# Designing a minibinder against an iron-sulfur cluster carrier protein

The target is a bacterial iron-sulfur cluster carrier protein, possibly one domain of it.

Target sequence: MASDNEANLLPTPDQIESALEGVLDPELGVNIVALGLIYGIEVSPEGIVQLRMTMTTPACPLRTYLARQIAMQLSRIGGITGLRIEWVWDPPWTPEKMRPTARQQLGFPA

Starting binder, the first reference: MKEMIKLLKALGISPKTFIRVMRRSKNIKESPEDKDGKYTYNFGLVQIEQLKRRAKYAKDGKKKRLLKRLLKEIDKEFFQ

Backbone model:
Amino acid sequence: MASDNEANLLPTPDQIESALEGVLDPELGVNIVALGLIYGIEVSPEGIVQLRMTMTTPACPLRTYLARQIAMQLSRIGGITGLRIEWVWDPPWTPEKMRPTARQQLGFPA
Amino acid sequence: MKEMIKLLKALGISPKTFIRVMRRSKNIKESPEDKDGKYTYNFGLVQIEQLKRRAKYAKDGKKKRLLKRLLKEIDKEFFQ
């Protein structure tokens, strides 16, 4: 099978989202995708990932920590040239944004 | 360049993808500070930092030497 290097040079938003499941909120121990913190993912033709995301708590020193963890996690995919993280607060995060997996992990009924 | 490509291959890293990232990220100005709620990372620098961490914590002396040689070749190719 010939290698498809062009298809491997630019990750899709779905591949980026899957990789982000490896990034945990350090206080809750739940991945940031399952918490519903990711509001948007775009990949430019140049390989720059634009990530719009929020926090469960607006005044949080964890933004720098999470941004670094996201950058390190996404660098494993290959082909990404840059990452821009935009922290957004509209709409405000609510617990209803959590996936069922996060509900189970945090002890809510399935 | 030839030595860098050889070392990248030996370490399981796609040379085409690695070089493309280095070249396309060249002018991305990092902003790790939260200005207006925005952070910017240059993945050329991120992948170098990852290689540096791998070299620092490598338990296999041969792999450690390969990583250190790769880092020298990257510096020569892109920063000198």
């Amino acid at each position: 099978m010939a290698s498809d290097n062009e298809a491997n040079l630019l990750p899709t938003p779905d591949q980026i989202e899957s990789a982000l499941e490896g990034v945990l909120d350090p206080e809750l121990g739940v991945n940031i995708v399952a918490l519903g913190l990711i509001y948007g993912i775009e990949v430019s033709p140049e390989g720059i990932v634009q990530l719009r995301m929020t926090m469960t708590t607006p005044a949080c020193p964890l933004r720098t920590y999470l941004a670094r963890q996201i950058a390190m996690q996404l660098s494993r995919i290959g082909g990404i040239t840059g990452l821009r993280i935009e922290w957004v607060w509209d709409p405000p995060w609510t617990p209803e944004k959590m996936r069922p997996t996060a509900r189970q992990q945090l002890g809510f009924p399935a | 360049m030839k030595e860098m490509i050889k070392l990248l291959k030996a370490l399981g890293i796609s040379p085409k993808t690695f070089i493309r990232v280095m070249r396309r990220s060249k002018n991305i100005k990092e902003s790790p500070e939260d200005k207006d709620g925005k952070y910017t990372y240059n993945f050329g620098l991120v992948q170098i930092e990852q290689l540096k961490r791998r070299a620092k914590y490598a338990k296999d002396g041969k792999k450690k030497r390969l990583l250190k040689r790769l880092l020298k070749e990257i510096d020569k190719e892109f920063f000198q």

Verdicts on binding here are read from the interfaces of modelled structures, so structures and outcomes alike are computed, not measured.

## F to E at position 43

Binder F43 sits at the start of the third helix. Its ring packs into an apolar patch of the target formed by A71, L74, S75, I80, T81, G82 and L83, while its backbone hydrogen-bonds with the backbone of target T81. This design replaces the ring with a carboxylate.

Computed binding goes down sharply, and the reference stands. The model no longer settles on a trustworthy placement for E43, so there are no new contacts to read. The likely reason is charge: glutamate is poorly suited to a mostly apolar pocket.

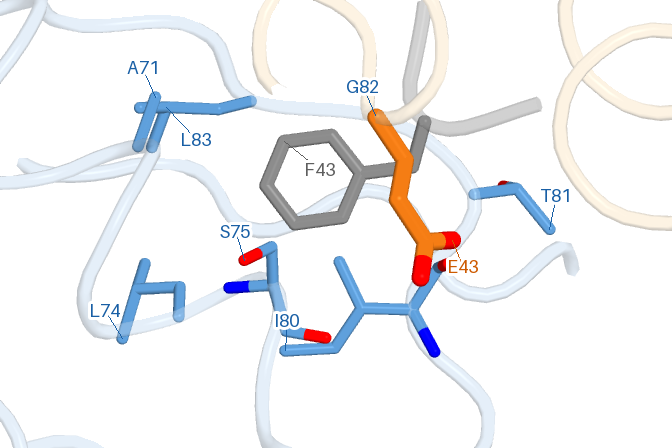
Close-up of F to E at position 43, with the old side chain in gray, the new one in orange and target residues including A71, L74, I80 and L83 in blue. Each close-up shows one of several predicted models, with close polar atoms joined by dashes; the description keeps to bonds found in a majority of the models.

## I to E at position 28, Y to L at position 39

Binder I28, in a loop, packs against target I48. Binder Y39, in the strand, packs on target T64, A67 and W87, hydrogen-bonds to T64 through both its side chain and its backbone, and pairs backbone to backbone with target I85. Both residues change in this design.

It is a poorer predicted binder, so the reference is kept. E28 still touches target I48 and gains a salt bridge with target R84. L39 keeps the backbone pairing and packs on target A67 and I85, but gives up the contacts with T64 and W87. Nearby, binder E33 replaces D34 as the salt-bridge partner of target R63. Lost polar and aromatic contacts at position 39 may contribute, though the two substitutions cannot be separated.

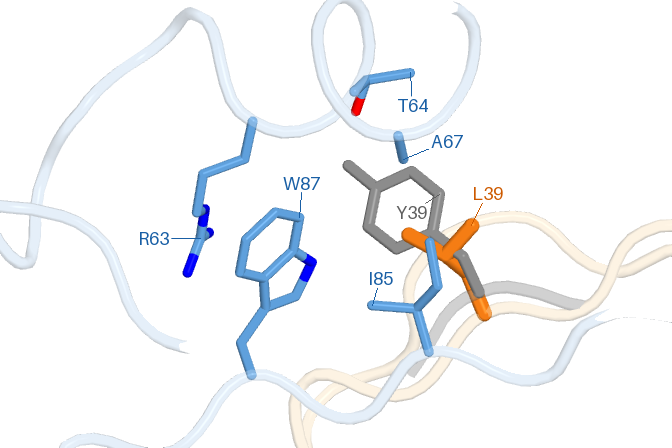
Close-up of Y to L at position 39, with target residues R63, T64, A67, I85 and W87.

## K to L at position 38, F to H at position 43, Q to Y at position 50

Three binder positions change together. K38, in the strand, packs on target E86. F43 fills the apolar patch between target A71 and L83. Q50, in the third helix, packs on target M72 and hydrogen-bonds to the M72 backbone and to S75.

The calculation strongly disfavors this design, and the reference is unchanged. None of the three new side chains has a reliable modelled position. Histidine is more polar than phenylalanine and probably suits the apolar patch less well, but the leucine and tyrosine could also be at fault.

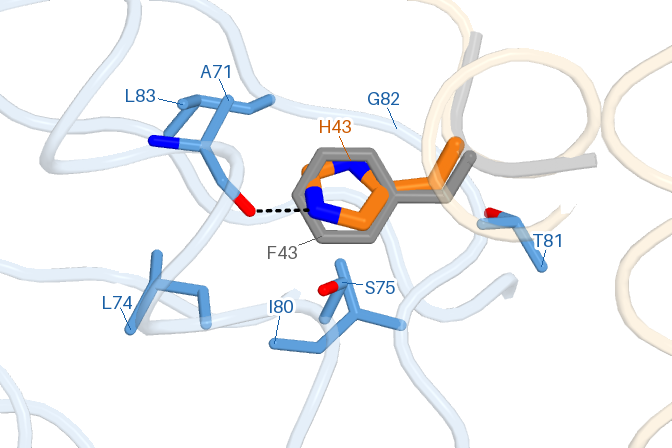
Close-up of F to H at position 43, with target residues A71, L74, S75, I80, T81, G82 and L83.

## V to E at position 21, S to A at position 25, D to E at position 34

Binder V21 and S25 lie on the second helix, where they pack on target G79 and T81 respectively. Binder D34, in the loop before the strand, forms a salt bridge with target R63. This design puts a charge at 21, removes a hydroxyl at 25 and lengthens the acid at 34.

Predicted binding is far weaker, and the reference remains in place. The model offers no dependable contacts for any of the new residues. A charge in place of apolar V21 is one plausible cause; the set does not show how much each substitution matters.

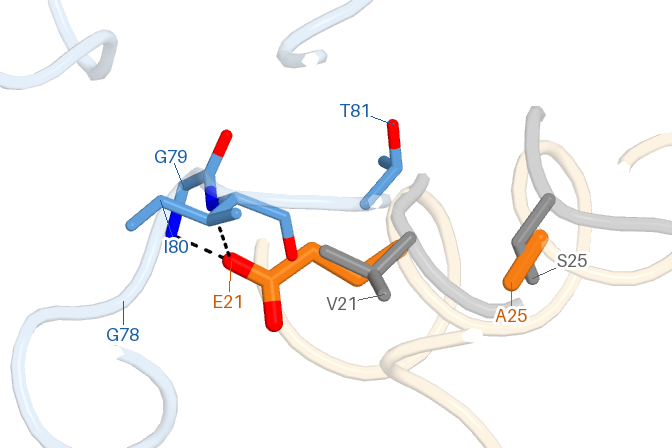
Close-up of V to E at position 21 and S to A at position 25, with target residues G78, G79, I80 and T81.

## K to E at position 16, R to N at position 20, D to S at position 34

Two of these binder residues are peripheral: on the second helix, K16 makes only marginal contact with target E6, and R20 only grazes target L10 and G79. D34 is the one with a defined role, its salt bridge with target R63.

The prediction hardly moves, and the reference is retained. None of the three new residues holds a steady contact with the target. Elsewhere, binder R24 gains a side-chain hydrogen bond to the backbone of target E46. That gain may offset the lost salt bridge, or the salt bridge may be worth little here; the contacts do not decide between these readings.

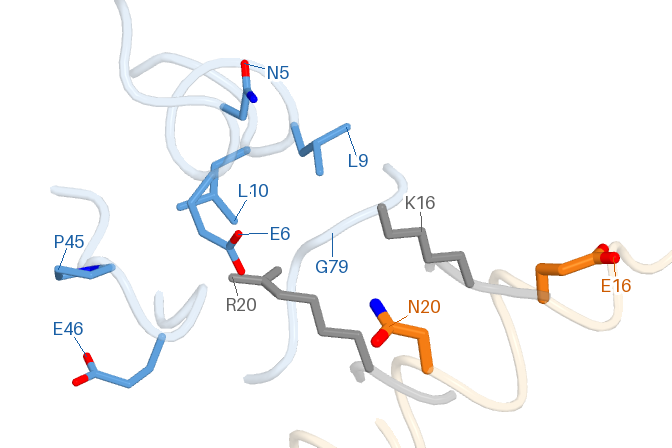
Close-up of R to N at position 20 and K to E at position 16, with target residues including E6, L9, L10, E46 and G79.

## I to V at position 28, Q to K at position 50

Binder I28 again packs on target I48, and Q50 on target M72, with its hydrogen bonds to the M72 backbone and to S75. This design trims the first side chain slightly and gives the second a positive charge.

It comes out behind in the prediction, so neither substitution is adopted. V28 still reaches target I48. K50 keeps its packing on target M72 and the hydrogen bond to S75 but loses the one to the M72 backbone. The salt bridge between binder D34 and target R63 also disappears. Valine's smaller size and the missing polar contacts are both possible reasons, and the pair leaves them entangled.

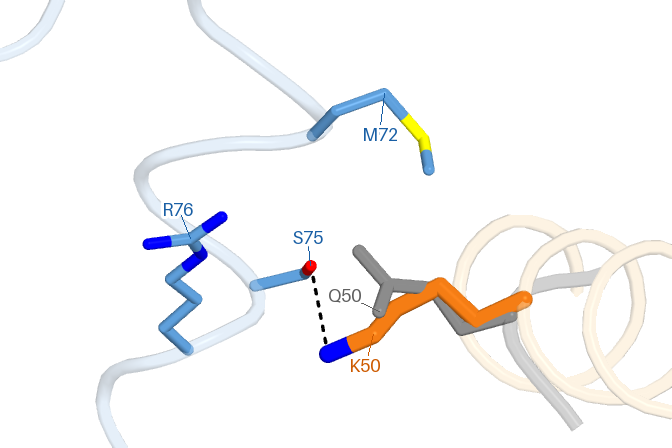
Close-up of Q to K at position 50, with target residues M72, S75 and R76.

## F to W at position 43

This single substitution returns to the apolar patch, where binder F43 touches target A71, L74, S75, I80, T81, G82 and L83 and pairs through its backbone with T81. Tryptophan keeps an aromatic side chain but makes it larger.

The design is predicted to bind more weakly, and F43 stays in the reference. W43 touches the same seven target residues and gains a side-chain hydrogen bond to the backbone of target I80, yet the backbone pairing with T81 is lost. So are the packing of binder S25 on target T81, of I28 on I48 and of Y39 on T64. The extra bulk probably fits at the expense of neighboring contacts.

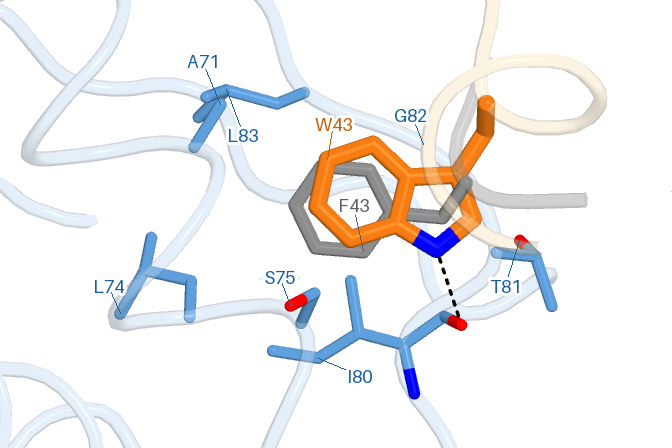
Close-up of F to W at position 43, with target residues A71, L74, S75, I80, T81, G82 and L83.

## K to R at position 38, Y to R at position 41

Binder Y41, in the strand, packs on target A67, A71 and L83. Its side chain hydrogen-bonds to the backbone of target R68, and its own backbone pairs with that of L83. K38, in the same strand, packs on target E86. Both become arginine.

Computed binding drops steeply, leaving the reference as it was. Neither arginine has a confident modelled position. The change at 38 preserves the charge, whereas the one at 41 brings a positive charge to an apolar surface beside target R68, which makes it the likelier problem, though not a proven one.

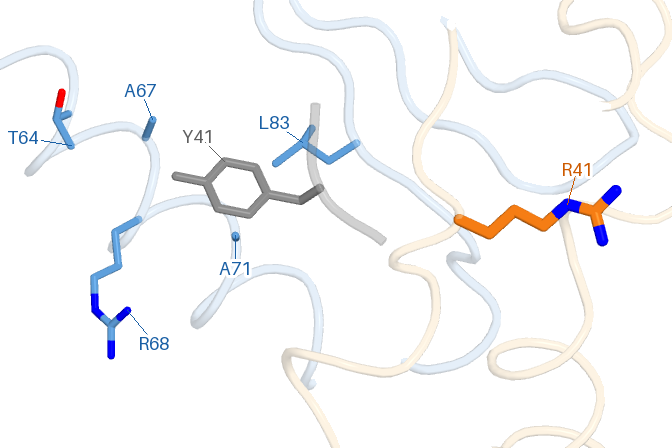
Close-up of Y to R at position 41, the variant laid onto the earlier design's pose, with target residues T64, A67, R68, A71 and L83.

## Y to W at position 41

Here binder Y41 changes alone, with its packing on target A67, A71 and L83, its side-chain hydrogen bond to the R68 backbone and its strand pairing all at stake.

The calculation disfavors the substitution, and Y41 is kept. W41 holds the packing and the pairing with target L83, and extends to I85, but no longer hydrogen-bonds to the R68 backbone. Binder G37 loses its backbone pairing with target W87, and E33 takes over from D34 at target R63. Tryptophan's larger size may disturb the strand's fit.

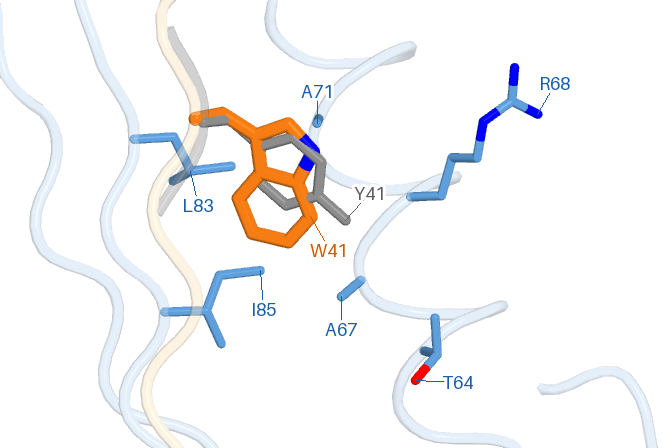
Close-up of Y to W at position 41, with target residues T64, A67, R68, A71, L83 and I85.

## G to W at position 37, Y to L at position 41, Q to Y at position 50

Binder G37 contributes backbone pairing with target W87 at one end of the strand. Y41 packs on target A67, A71 and L83, and Q50 sits over target M72 with hydrogen bonds to its backbone and to S75. All three are replaced.

This is a much poorer predicted binder, and the reference carries on unaltered. No new side chain is placed with confidence. Putting the largest side chain where there was none is a plausible source of trouble, but the result cannot be pinned on position 37 alone.

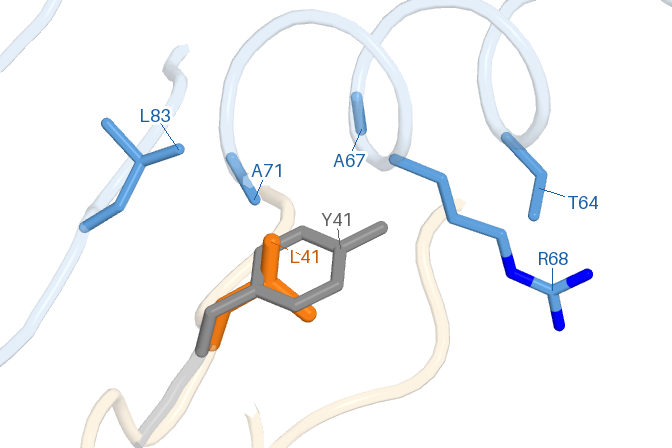
Close-up of Y to L at position 41, with target residues T64, A67, R68, A71 and L83.

## Y to F at position 41, Q to R at position 50

At position 41 the aromatic ring stays and only the hydroxyl goes, along with its hydrogen bond to the backbone of target R68. At position 50, neutral Q, which contacts target M72 and S75, becomes a longer, positively charged residue.

The design is a better predicted binder, and both substitutions pass into the reference. F41 keeps its packing on target A67, A71 and L83, adds R68, and retains the backbone pairing with L83. R50 packs on target M72 and R76 and hydrogen-bonds to S75, despite lying near the like charge of R76. Binder E49 now packs on target M72. An apolar ring probably suits position 41, but the gain belongs to the pair.

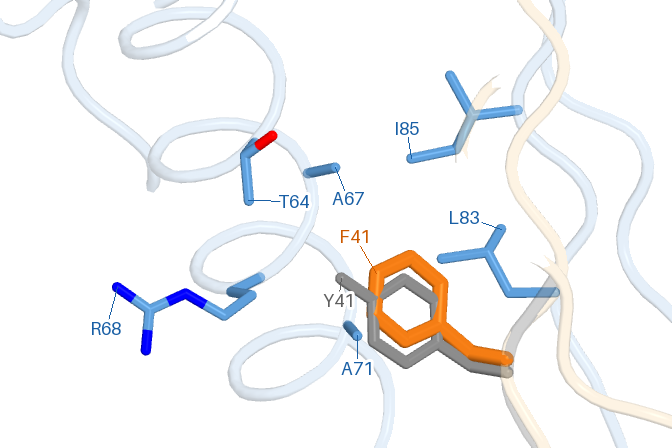
Close-up of Y to F at position 41, with target residues T64, A67, R68, A71, L83 and I85.

## G to S at position 37, F to H at position 41

In the updated reference, binder F41 packs on target A67, R68, A71 and L83, and G37 pairs through its backbone with target W87. This design gives the glycine a small polar side chain and exchanges the phenylalanine for a more polar ring.

It falls far behind in the prediction, so the reference keeps G37 and F41. Neither new residue has a trustworthy modelled position. Histidine's polarity is a likely handicap against the apolar part of this surface, though serine at 37 may share the blame.

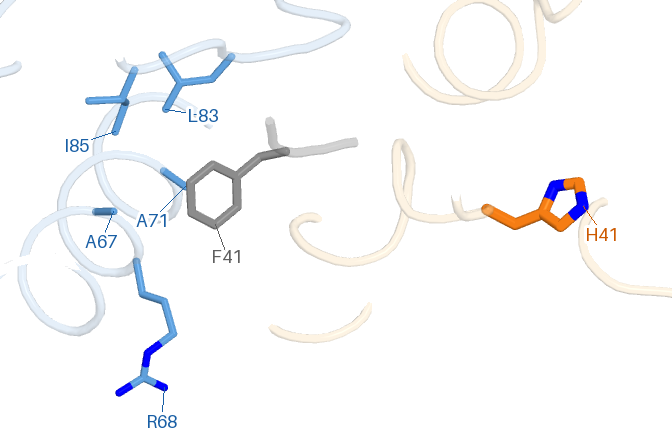
Close-up of F to H at position 41, the variant laid onto the earlier design's pose, with target residues A67, R68, A71, L83 and I85.

## I to L at position 28, F to L at position 43, V to A at position 46

All three binder residues are apolar and remain so. I28 now packs on target I48 and T81, F43 fills its usual patch, and V46, one helical turn further on, packs on target A71 and M72.

Computed binding goes down, and none of the three is carried forward. L28 makes only slight contact with target T81, G82 and R84. L43 keeps most of the patch and its backbone pairing with T81 but no longer packs on S75. A46 is too short for more than marginal contact. Reduced apolar packing across the group is the probable reason.

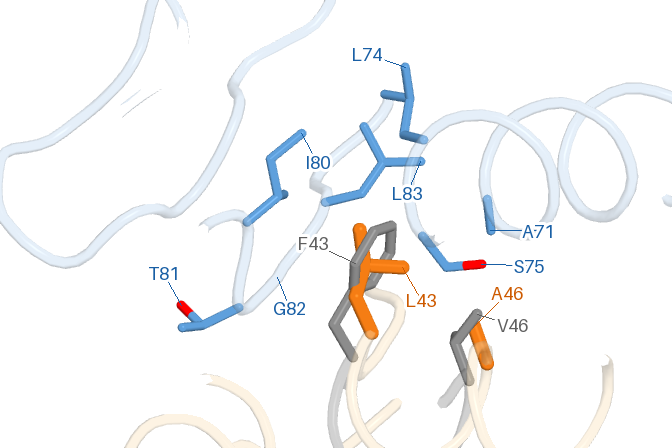
Close-up of F to L at position 43 and V to A at position 46, with target residues A71, L74, S75, I80, T81, G82 and L83.

## T to N at position 17, T to Q at position 40, R to W at position 53

Binder T17, on the second helix, packs on target G78. T40, in the strand, packs on target R84, and R53, on the third helix, packs on target M72.

Predicted binding is much weaker, and the reference is not changed. Yet N17 keeps its packing and adds a side-chain hydrogen bond to the backbone of target G79, while Q40 adds one to R84. Only W53 loses its steady contact. That loss may matter, but it does not obviously account for so large a fall.

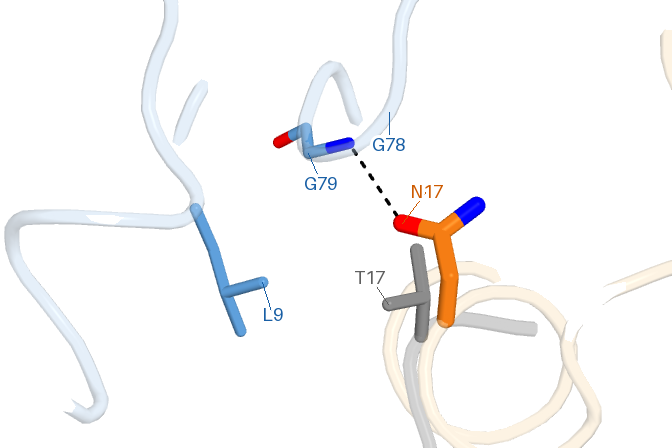
Close-up of T to N at position 17, with target residues L9, G78 and G79.

## Y to I at position 39

Binder Y39 changes alone. In the current reference it packs on target T64 and A67, hydrogen-bonds to T64 by side chain and backbone, and pairs backbone to backbone with I85.

The calculation favors this design, and I39 enters the reference. The pairing with target I85 survives and the new side chain packs on W87, while the contacts with T64 and A67 are gone. Fewer listed contacts thus accompany a better prediction, and they do not explain the gain.

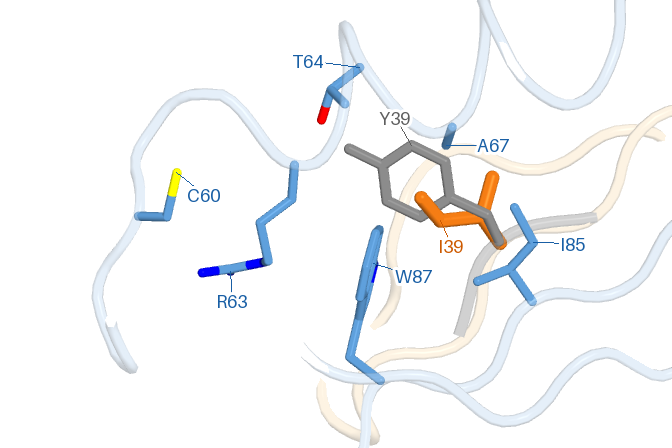
Close-up of Y to I at position 39, with target residues C60, R63, T64, A67, I85 and W87.

## R to S at position 20, D to N at position 36, F to M at position 43

Binder R20 only brushes target L9, and D36, in the loop before the strand, has no steady contact. F43 still occupies the apolar patch and pairs with the T81 backbone. The first two substitutions remove charges; the third replaces a ring with a flexible apolar chain.

This design comes out ahead in the prediction, and all three substitutions are carried forward. S20 and N36 make no steady contact. M43 reproduces every listed contact of F43, and binder E33 now packs on target R63. Methionine evidently can fill the patch in the model, but the contacts do not reveal which substitution brings the gain.

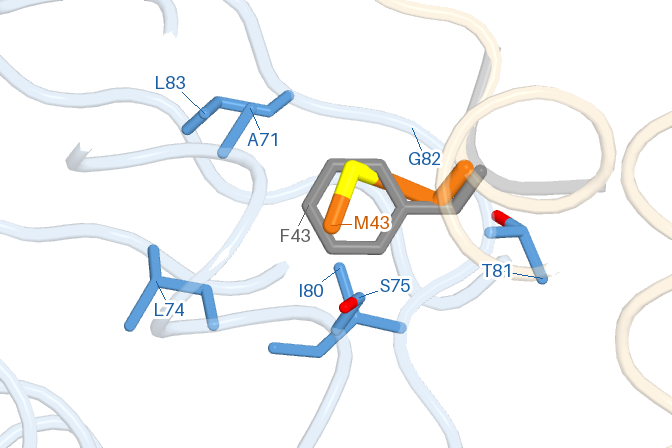
Close-up of F to M at position 43, with target residues A71, L74, S75, I80, T81, G82 and L83.

## The final design

The last reference is the best design overall, and by a large margin a better predicted binder than the start. It carries S20, N36, I39, F41, M43 and R50.

Final binder: MKEMIKLLKALGISPKTFISVMRRSKNIKESPEDKNGKITFNMGLVQIERLKRRAKYAKDGKKKRLLKRLLKEIDKEFFQ

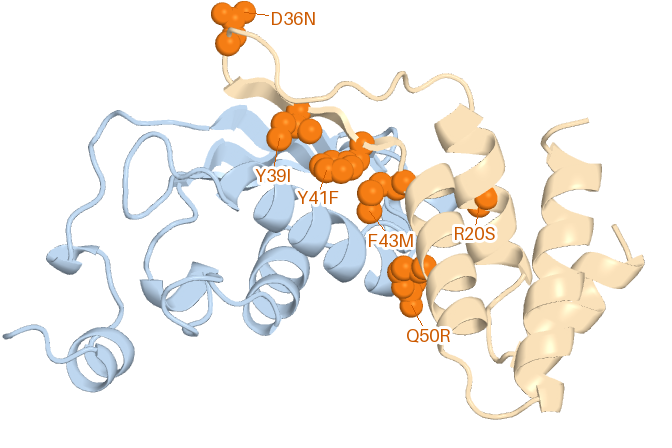
The whole final complex, with the target in pale blue, the binder in pale orange and the side chains that differ from the start as orange spheres.

## What this target wants from a binder

The predictions favor an apolar side chain at position 43, filling the patch between target A71 and L83. Glutamate alone fails badly there and tryptophan alone does worse than phenylalanine; methionine appears in a winning group, leucine in a losing one.

Position 41 favors phenylalanine against target A67, A71 and L83. Tryptophan alone is disfavored, and arginine, leucine and histidine all appear in heavily losing groups. At position 39, isoleucine improves on tyrosine by itself; leucine was tried only beside a charged residue at 28, so it is not clearly excluded.

Around these side chains, strand pairing with target L83, I85 and W87 recurs in the better designs. Keeping G37 is prudent, since both replacements came in groups that fell sharply. Apolar I28 and V46 also look worth keeping, though neither was tested alone.

At position 50, arginine over target M72 accompanies a gain, while lysine and tyrosine appear only in losing groups. The salt bridge to target R63 can come from binder E33 or D34, and losing D34's did not clearly hurt. Above all, avoid placing charge in the apolar patch or adding bulk that costs neighboring contacts.